# Nanobody mutations at the surface of a DUF2442 domain-containing protein

The surface covered by the nanobody combined strands, short helices and loops of the target, a DUF2442 domain-containing protein from a Bacteroidota bacterium, and mixed acidic side chains with aromatic and aliphatic ones. All structures and binding effects described here were predicted by computation, and none is an experimental result.

Target sequence: MNKIINISLQEPFKILCYFNNGEQRILDLKQALNPEQKYTKKVFDQKVFNQAKIGSFGEIFWEGIAEMKDLNGNVIPCEYDICPDFAYLNSKPI

Starting nanobody sequence: QVQLVESGGGLVQVGGSLRLSCVVSGSGNLSFIIGWYRQAPGKRREMVADIYYDGTIEYAGSVKGRFTISRDNAKKTSYLQMNNVKPEDTGVYYCRLWWQRSYWGQGTQVTVSS

Modelled complex:
Amino acid sequence: MNKIINISLQEPFKILCYFNNGEQRILDLKQALNPEQKYTKKVFDQKVFNQAKIGSFGEIFWEGIAEMKDLNGNVIPCEYDICPDFAYLNSKPI
Amino acid sequence: QVQLVESGGGLVQVGGSLRLSCVVSGSGNLSFIIGWYRQAPGKRREMVADIYYDGTIEYAGSVKGRFTISRDNAKKTSYLQMNNVKPEDTGVYYCRLWWQRSYWGQGTQVTVSS
């Protein structure tokens, strides 16, 4: 399982990903993601994009921009994330 | 659209067993990462078990040897068999389908009582 251990954000909407296998790869979000999708499009706001974090499962994520339902059916905020294996397969080596 | 619906939660006695199910509907694909996560009151959501896209399975150390994750691709269903449950297993259990992004179910409550 690939894991991202560090990131460096680049304009426009690119992420230099450092993987646990020692590789460095550029993930271009405009090419890898569909910006017309409801929650995905929010990541293409520069202020939102700049808040990218690395999660405990080796993912890239943004807090509070997606939504889910709780047990009672209430809509609550949740993270929007990118799977590290998806990021690896959809990035280019530097 | 992708939807995940968990079922099978409830009250279970310490040392007992319970089986959780997660049905994936819509364009979801169990060939991606399918897993189970849990959240106890006042704690963050933690991984319980994942089946990775290559079929490799990972368990949290606290459940290894007691819980078993499986999937039935024909039924688009993932299962979590919980054996020898402990009070610390109490929480809301969520299934997760993960590839580009995560999709989560609404959760199912598991309560372990003595």
């Amino acid at each position: 399982m690939n894991k991202i251990i560090n990131i460096s954000l680049q304009e426009p909407f690119k992420i230099l990903c450092y993987f646990n296998n020692g590789e460095q790869r550029i993930l271009d979000l405009k090419q890898a993601l569909n910006p017309e999708q409801k929650y995905t499009k929010k990541v293409f706001d520069q202020k939102v994009f700049n808040q990218a974090k690395i999660g405990s499962f080796g993912e890239i994520f943004w807090e509070g921009i997606a939504e889910m339902k709780d047990l009672n059916g209430n809509v609550i905020p949740c993270e929007y994330d990118i799977c590290p294996d998806f990021a690896y397969l959809n990035s280019k080596p530097i | 659209q992708v939807q995940l619906v968990e079922s099978g939660g409830g009250l279970v006695q310490v040392g007992g067993s319970l089986r959780l199910s997660c049905v994936v509907s819509g364009s979801g694909n169990l060939s991606f990462i399918i897993g189970w996560y849990r959240q106890a009151p006042g704690k963050r959501r933690e991984m319980v078990a994942d089946i990775y896209y290559d079929g490799t399975i990972e368990y949290a150390g606290s459940v290894k040897g007691r819980f078993t994750i499986s999937r039935d691709n024909a039924k688009k269903t993932s299962y979590l068999q919980m054996n020898n449950v402990k009070p610390e297993d109490t929480g809301v259990y969520y299934c997760r389908l993960w590839w580009q992004r995560s999709y989560w179910g609404q959760g199912t409550q598991v309560t372990v009582s003595s």

Residues were numbered sequentially along each chain, not by an antibody convention. In the starting model, the binder's CDR3 lay along target residues Y80 to F86. Its CDR2 met the target's M1, and its framework touched the target's F57, M68, K69 and L71. Each round mutated the working design, the best obtained up to that point, and was compared with it.

Round 1. The pair I33N/Q100E was expected to enhance affinity. In CDR1, I33 had only grazed the target's M1, C83 and D85, whereas N33 formed a hydrogen bond to D85, a natural partner for an amide. In CDR3, E100 stayed against the target's L33 and F86 but lost the hydrogen bonds that Q100 had made to Y80 and the C83 backbone. Neither mutation was tested alone, so neither could be given the credit. Both entered the working design.

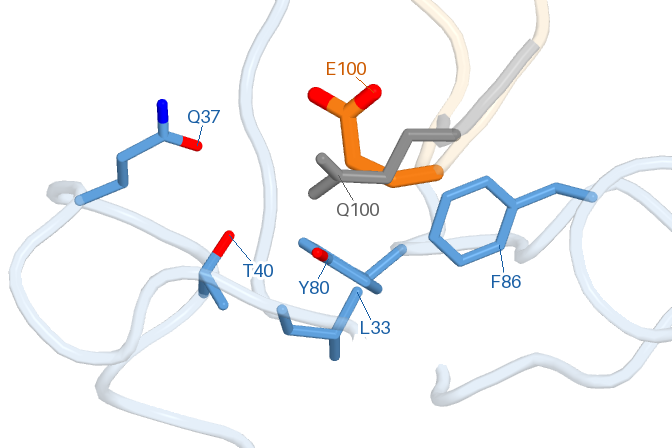
Q100E near target L33, Y80 and F86, with the old side chain in gray, the new one in orange and target residues in blue. The close-ups each come from a single predicted structure, whose polar contacts are dashed; only those that persist from model to model count as bonds in the text.

Round 2. A reduction in affinity was predicted for S102R, in CDR3. The serine had held the target's D81 through both backbone and side-chain hydrogen bonds. Arginine replaced these with a salt bridge, while the binder's R96 lost its own bridge to D81, suggesting that the two arginines competed for one carboxylate. A few contacts gained elsewhere did not compensate, and S102 was retained.

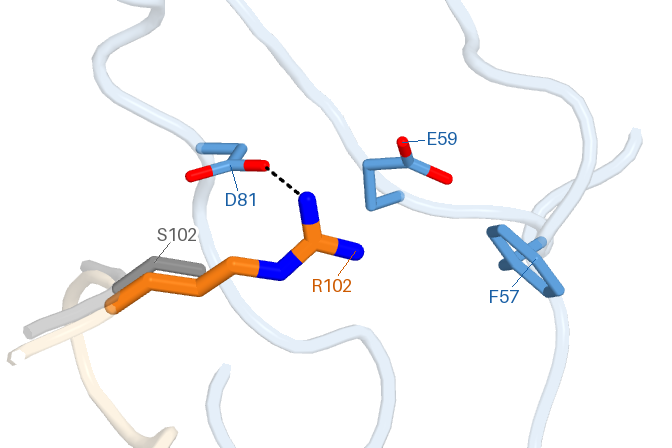
S102R with target F57, E59 and D81.

Round 3. W98H, also in CDR3, was expected to reduce affinity. The tryptophan had spread across the target's M1, E59, D81, C83 and P84, but histidine reached only C83. The smaller, more polar ring probably could not cover this broad patch, and the mutation was dropped.

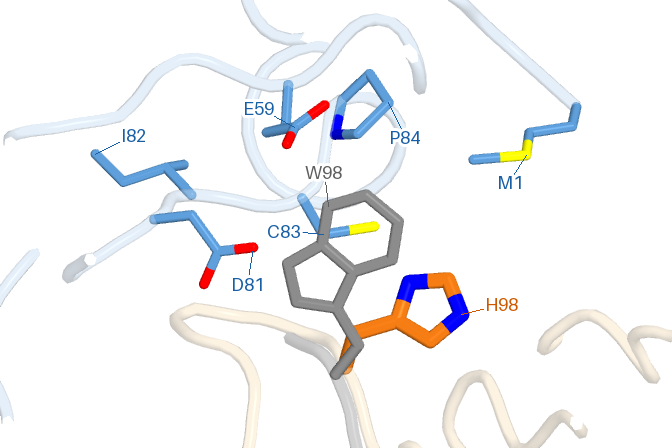
W98H with target M1, E59, D81, C83 and P84.

Round 4. With R96Y, expected affinity fell sharply. This CDR3 arginine had formed a salt bridge with the target's D81, whereas the neutral tyrosine found no stable partner. The binder's E100 also lost contact with target L33. The result pointed to the charge pair as an important anchor, and R96 stayed.

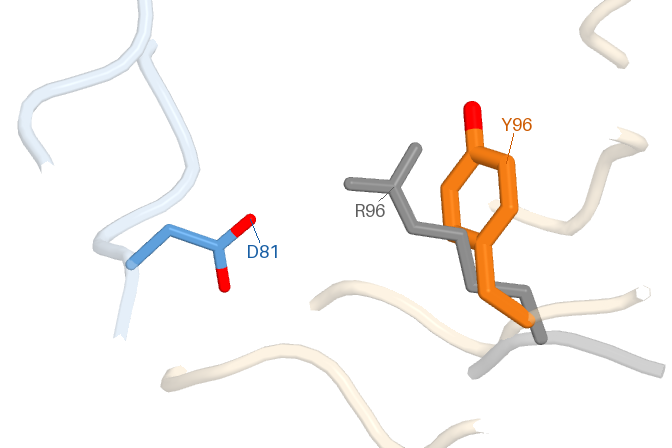
R96Y beside target D81.

Round 5. W98V was predicted to reduce affinity greatly. The variant could not be placed reliably on the target, so no new contacts could be assigned. A short, branched valine presumably left uncovered much of the patch that tryptophan had filled, including the target's E59, C83 and P84. The working design was unchanged.

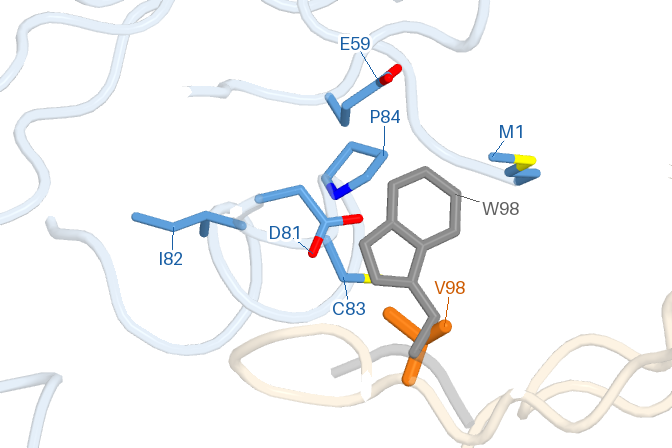
W98V with target M1, E59, D81, C83 and P84.

Round 6. For S102L/Y103M, a large reduction in affinity was expected, and the pair was discarded. No dependable binding geometry emerged. Leucine lacked the hydroxyl with which S102 had bonded to the target's D81, while its CDR3 neighbor Y103 had only brushed target Q37. The missing hydroxyl was a plausible cause, although the two effects could not be separated.

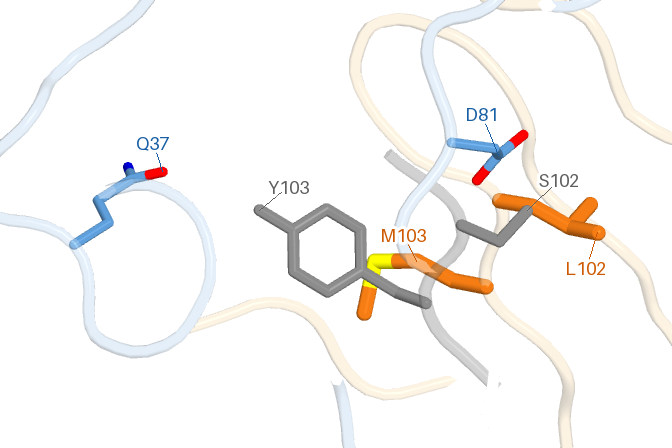
S102L/Y103M with target Q37 and D81.

Round 7. S102Q lowered the predicted affinity substantially and was not kept. Glutamine still touched the target's D81 and formed a hydrogen bond to it, but the backbone bond made by serine disappeared. A polar group was therefore not enough, perhaps because the longer side chain kept the binder's main chain from approaching closely.

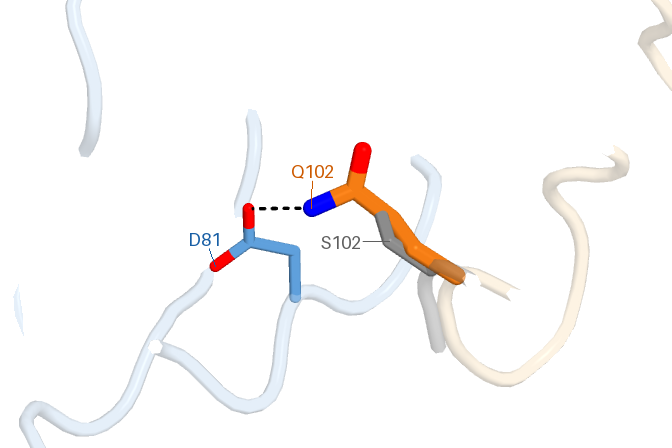
S102Q beside target D81.

Round 8. The combination N33G/S102P was expected to reduce affinity severely. Its position on the target was uncertain. Glycine removed the amide that had bonded to target D85, and proline had neither the hydroxyl nor the backbone NH available to serine for bonding to D81. Either loss could have contributed, and neither mutation was carried forward.

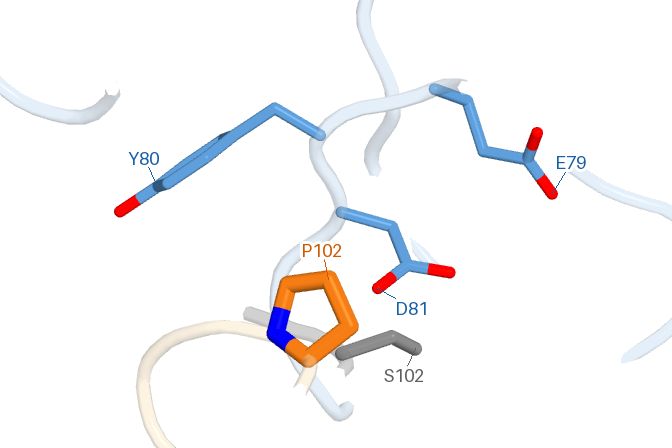
S102P with target E79, Y80 and D81.

Round 9. R101P, in CDR3, led to a lower expected affinity. Like arginine, proline rested against the target's Y80. The binder's E100 gained a hydrogen bond to Y80, while framework W104 lost contact with target M68. These small exchanges did not clearly explain the outcome, though proline may have constrained the loop unfavorably. The mutation was set aside.

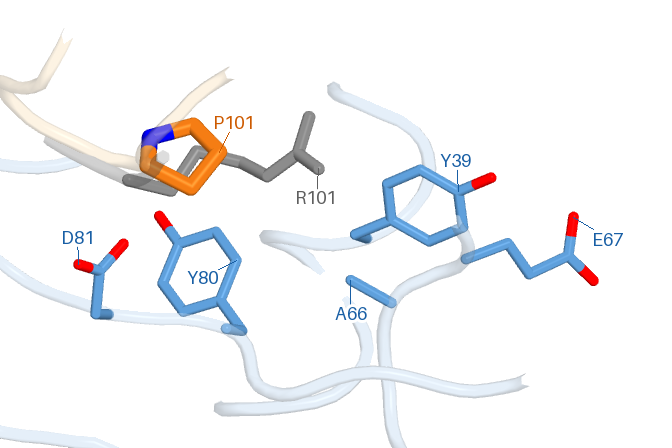
R101P with target Y39, Y80 and D81.

Round 10. S102N/Y103G was predicted to cause a steep drop in affinity and was rejected. The model did not settle on a trustworthy complex. Asparagine may have failed to reproduce serine's bonds to the target's D81, and glycine, besides removing a marginal contact with target Q37, may have loosened CDR3.

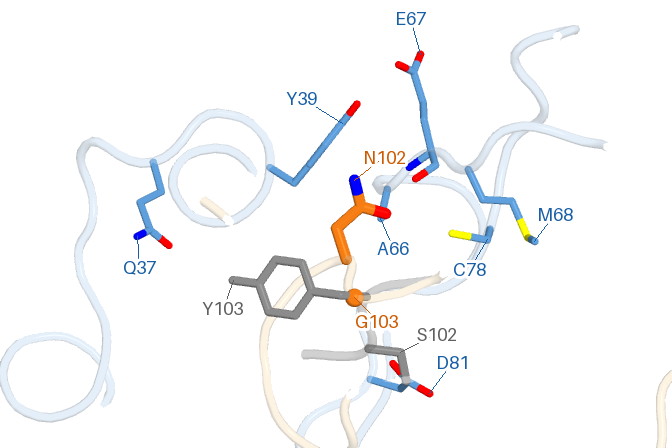
S102N/Y103G laid onto the earlier design's pose, with target Q37, Y39 and D81.

Round 11. Y52W, in CDR2, was expected to enhance affinity. Tyrosine had contacted only the target's M1, whereas tryptophan reached both M1 and F57, two nonpolar residues suited to its larger ring. The binder's D54 gained a hydrogen bond to the M1 backbone, and W99 gained contact with target C83. W98 gave up M1 and N33 lost its bond to D85, which suggested that this bond was dispensable. W52 joined the working design.

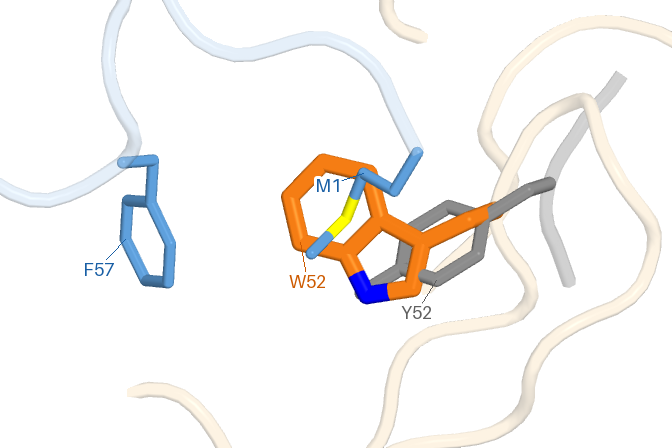
Y52W with target M1 and F57.

Round 12. Together, W98Y/E100V were expected to reduce affinity markedly. Y98 still covered the target's D81 to P84, but lost F57 and E59, and its hydrogen bond went to the backbone of I82 instead of D81. V100 kept target F86 but not L33. Elsewhere, the binder's W52 left F57 and W99 lost its backbone bond to C83, despite new framework contacts with F57. The result fitted a need for tryptophan at position 98, although valine may have shared the blame. Neither was adopted.

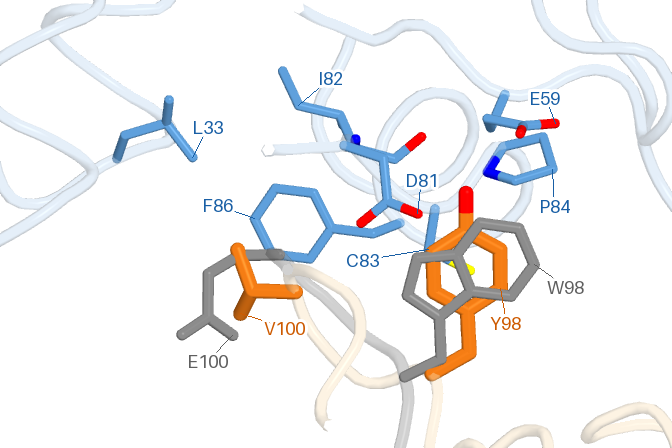
W98Y/E100V with target L33, E59, D81, C83, P84 and F86.

Round 13. An enhancement of affinity was predicted for R101Y. Arginine had by then been lying against the target's Y39 and Y80. Tyrosine kept both and added contact with target Q37, including a hydrogen bond, while the binder's E100 lost touch with L33. A neutral ring plausibly suited these aromatic and amide neighbors better than a flexible, charged chain. Y101 became part of the working design.

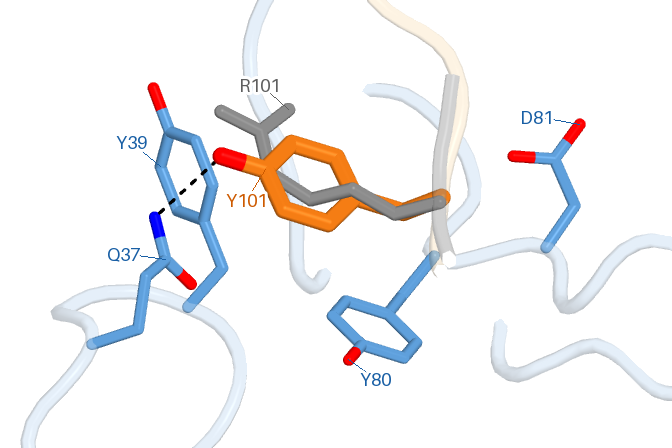
R101Y with target Q37, Y39, Y80 and D81.

Round 14. E100I was expected to reduce affinity, so glutamate remained. Both side chains touched the target's F86, and the contacts offered no explanation for the difference. Making this position hydrophobic brought no advantage, even beside a phenylalanine.

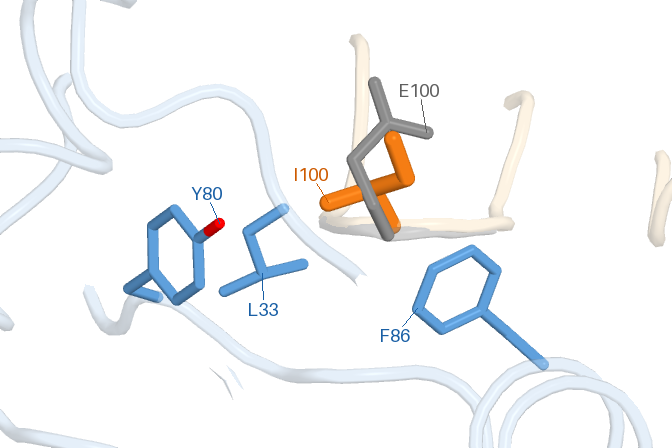
E100I with target L33, Y80 and F86.

Round 15. Y101L left the expected affinity essentially unchanged. Leucine maintained contact with the target's Q37 and Y80 but lacked the hydrogen bond to Q37 and the contact with Y39. This suggested that a bulky, neutral side chain spanning Q37 and Y80 mattered more than the hydroxyl or the ring itself. The working design kept Y101.

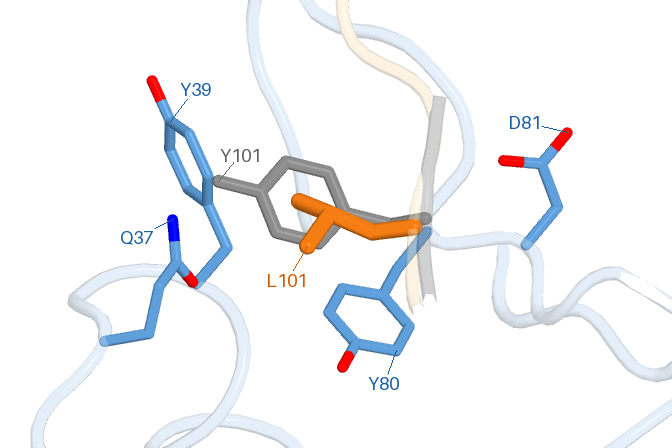
Y101L with target Q37, Y39, Y80 and D81.

Round 16. For S102T, the prediction was reduced affinity. Threonine preserved a side-chain hydrogen bond to the target's D81 but lost the backbone bond. The binder gained contacts with target N34 and A66, yet lost hydrogen bonds from Y101 to Q37 and from R45 to the K69 backbone. Even one added methyl group appeared to shift the fit, and serine was kept.

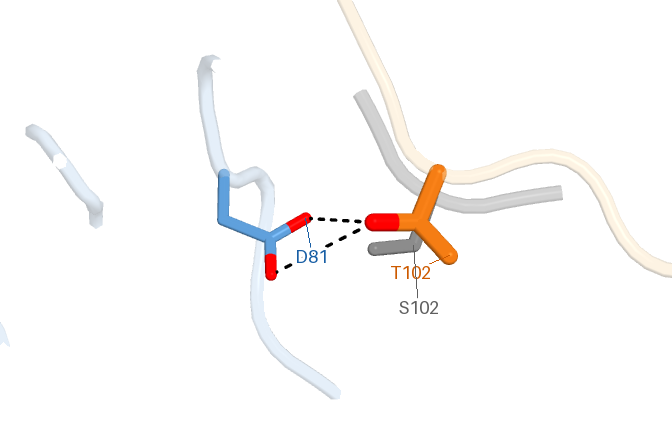
S102T beside target D81.

Round 17. W99V/Y101K was expected to reduce affinity greatly. W99, in CDR3, had formed a backbone hydrogen bond with the target's C83 and covered C83, D85, F86 and L89, whereas valine only skimmed C83 and F86. K101 retained target Y80 but lost Q37 and Y39. The binder's N33 regained its bond to D85, while R45 lost its bond to K69. Both mutations shrank the interface, so the loss could not be assigned to either alone, and both were discarded.

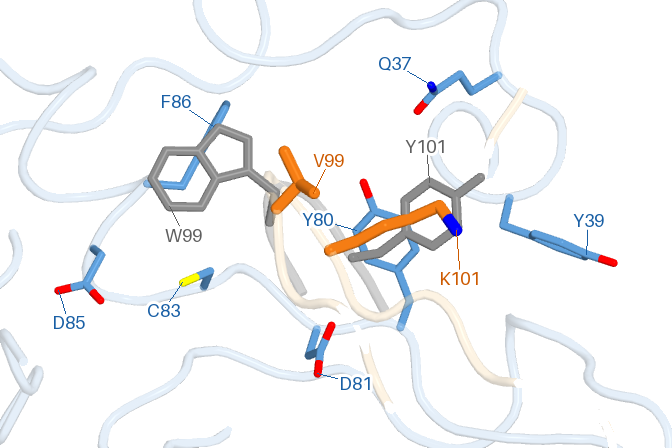
W99V/Y101K with target Q37, Y39, Y80, C83, D85 and F86.

The best design overall was the one from round 13, carrying I33N/Y52W/Q100E/R101Y. It was expected to have much higher affinity than the starting nanobody, and its interface was modelled with confidence.

Final nanobody sequence: QVQLVESGGGLVQVGGSLRLSCVVSGSGNLSFNIGWYRQAPGKRREMVADIWYDGTIEYAGSVKGRFTISRDNAKKTSYLQMNNVKPEDTGVYYCRLWWEYSYWGQGTQVTVSS

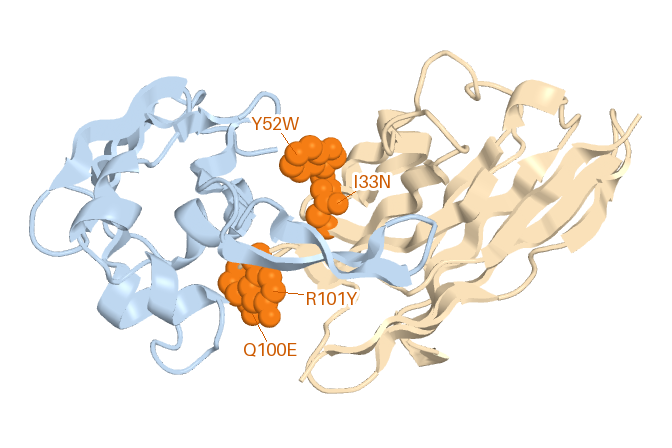
The final complex, with the target in pale blue, the binder in pale orange and side chains that differ from the start as orange spheres.

Overall, the predictions favored a binder that gripped the target's D81 with both an R96 salt bridge and the paired hydrogen bonds of a small S102. They favored large aromatic side chains around this anchor: W98 over the target's F57, E59 and D81 to P84, and W52 across M1 and F57. W99, against target C83, F86 and L89, also appeared worth preserving, though it was never changed alone. Binder position 101 suited a bulky, neutral tyrosine or leucine beside target Q37 and Y80, and position 100 favored glutamate over isoleucine. The predictions argued against removing the charge at 96, shrinking 98, placing proline at 101, or replacing S102, even with threonine or with a second positive charge directed at D81.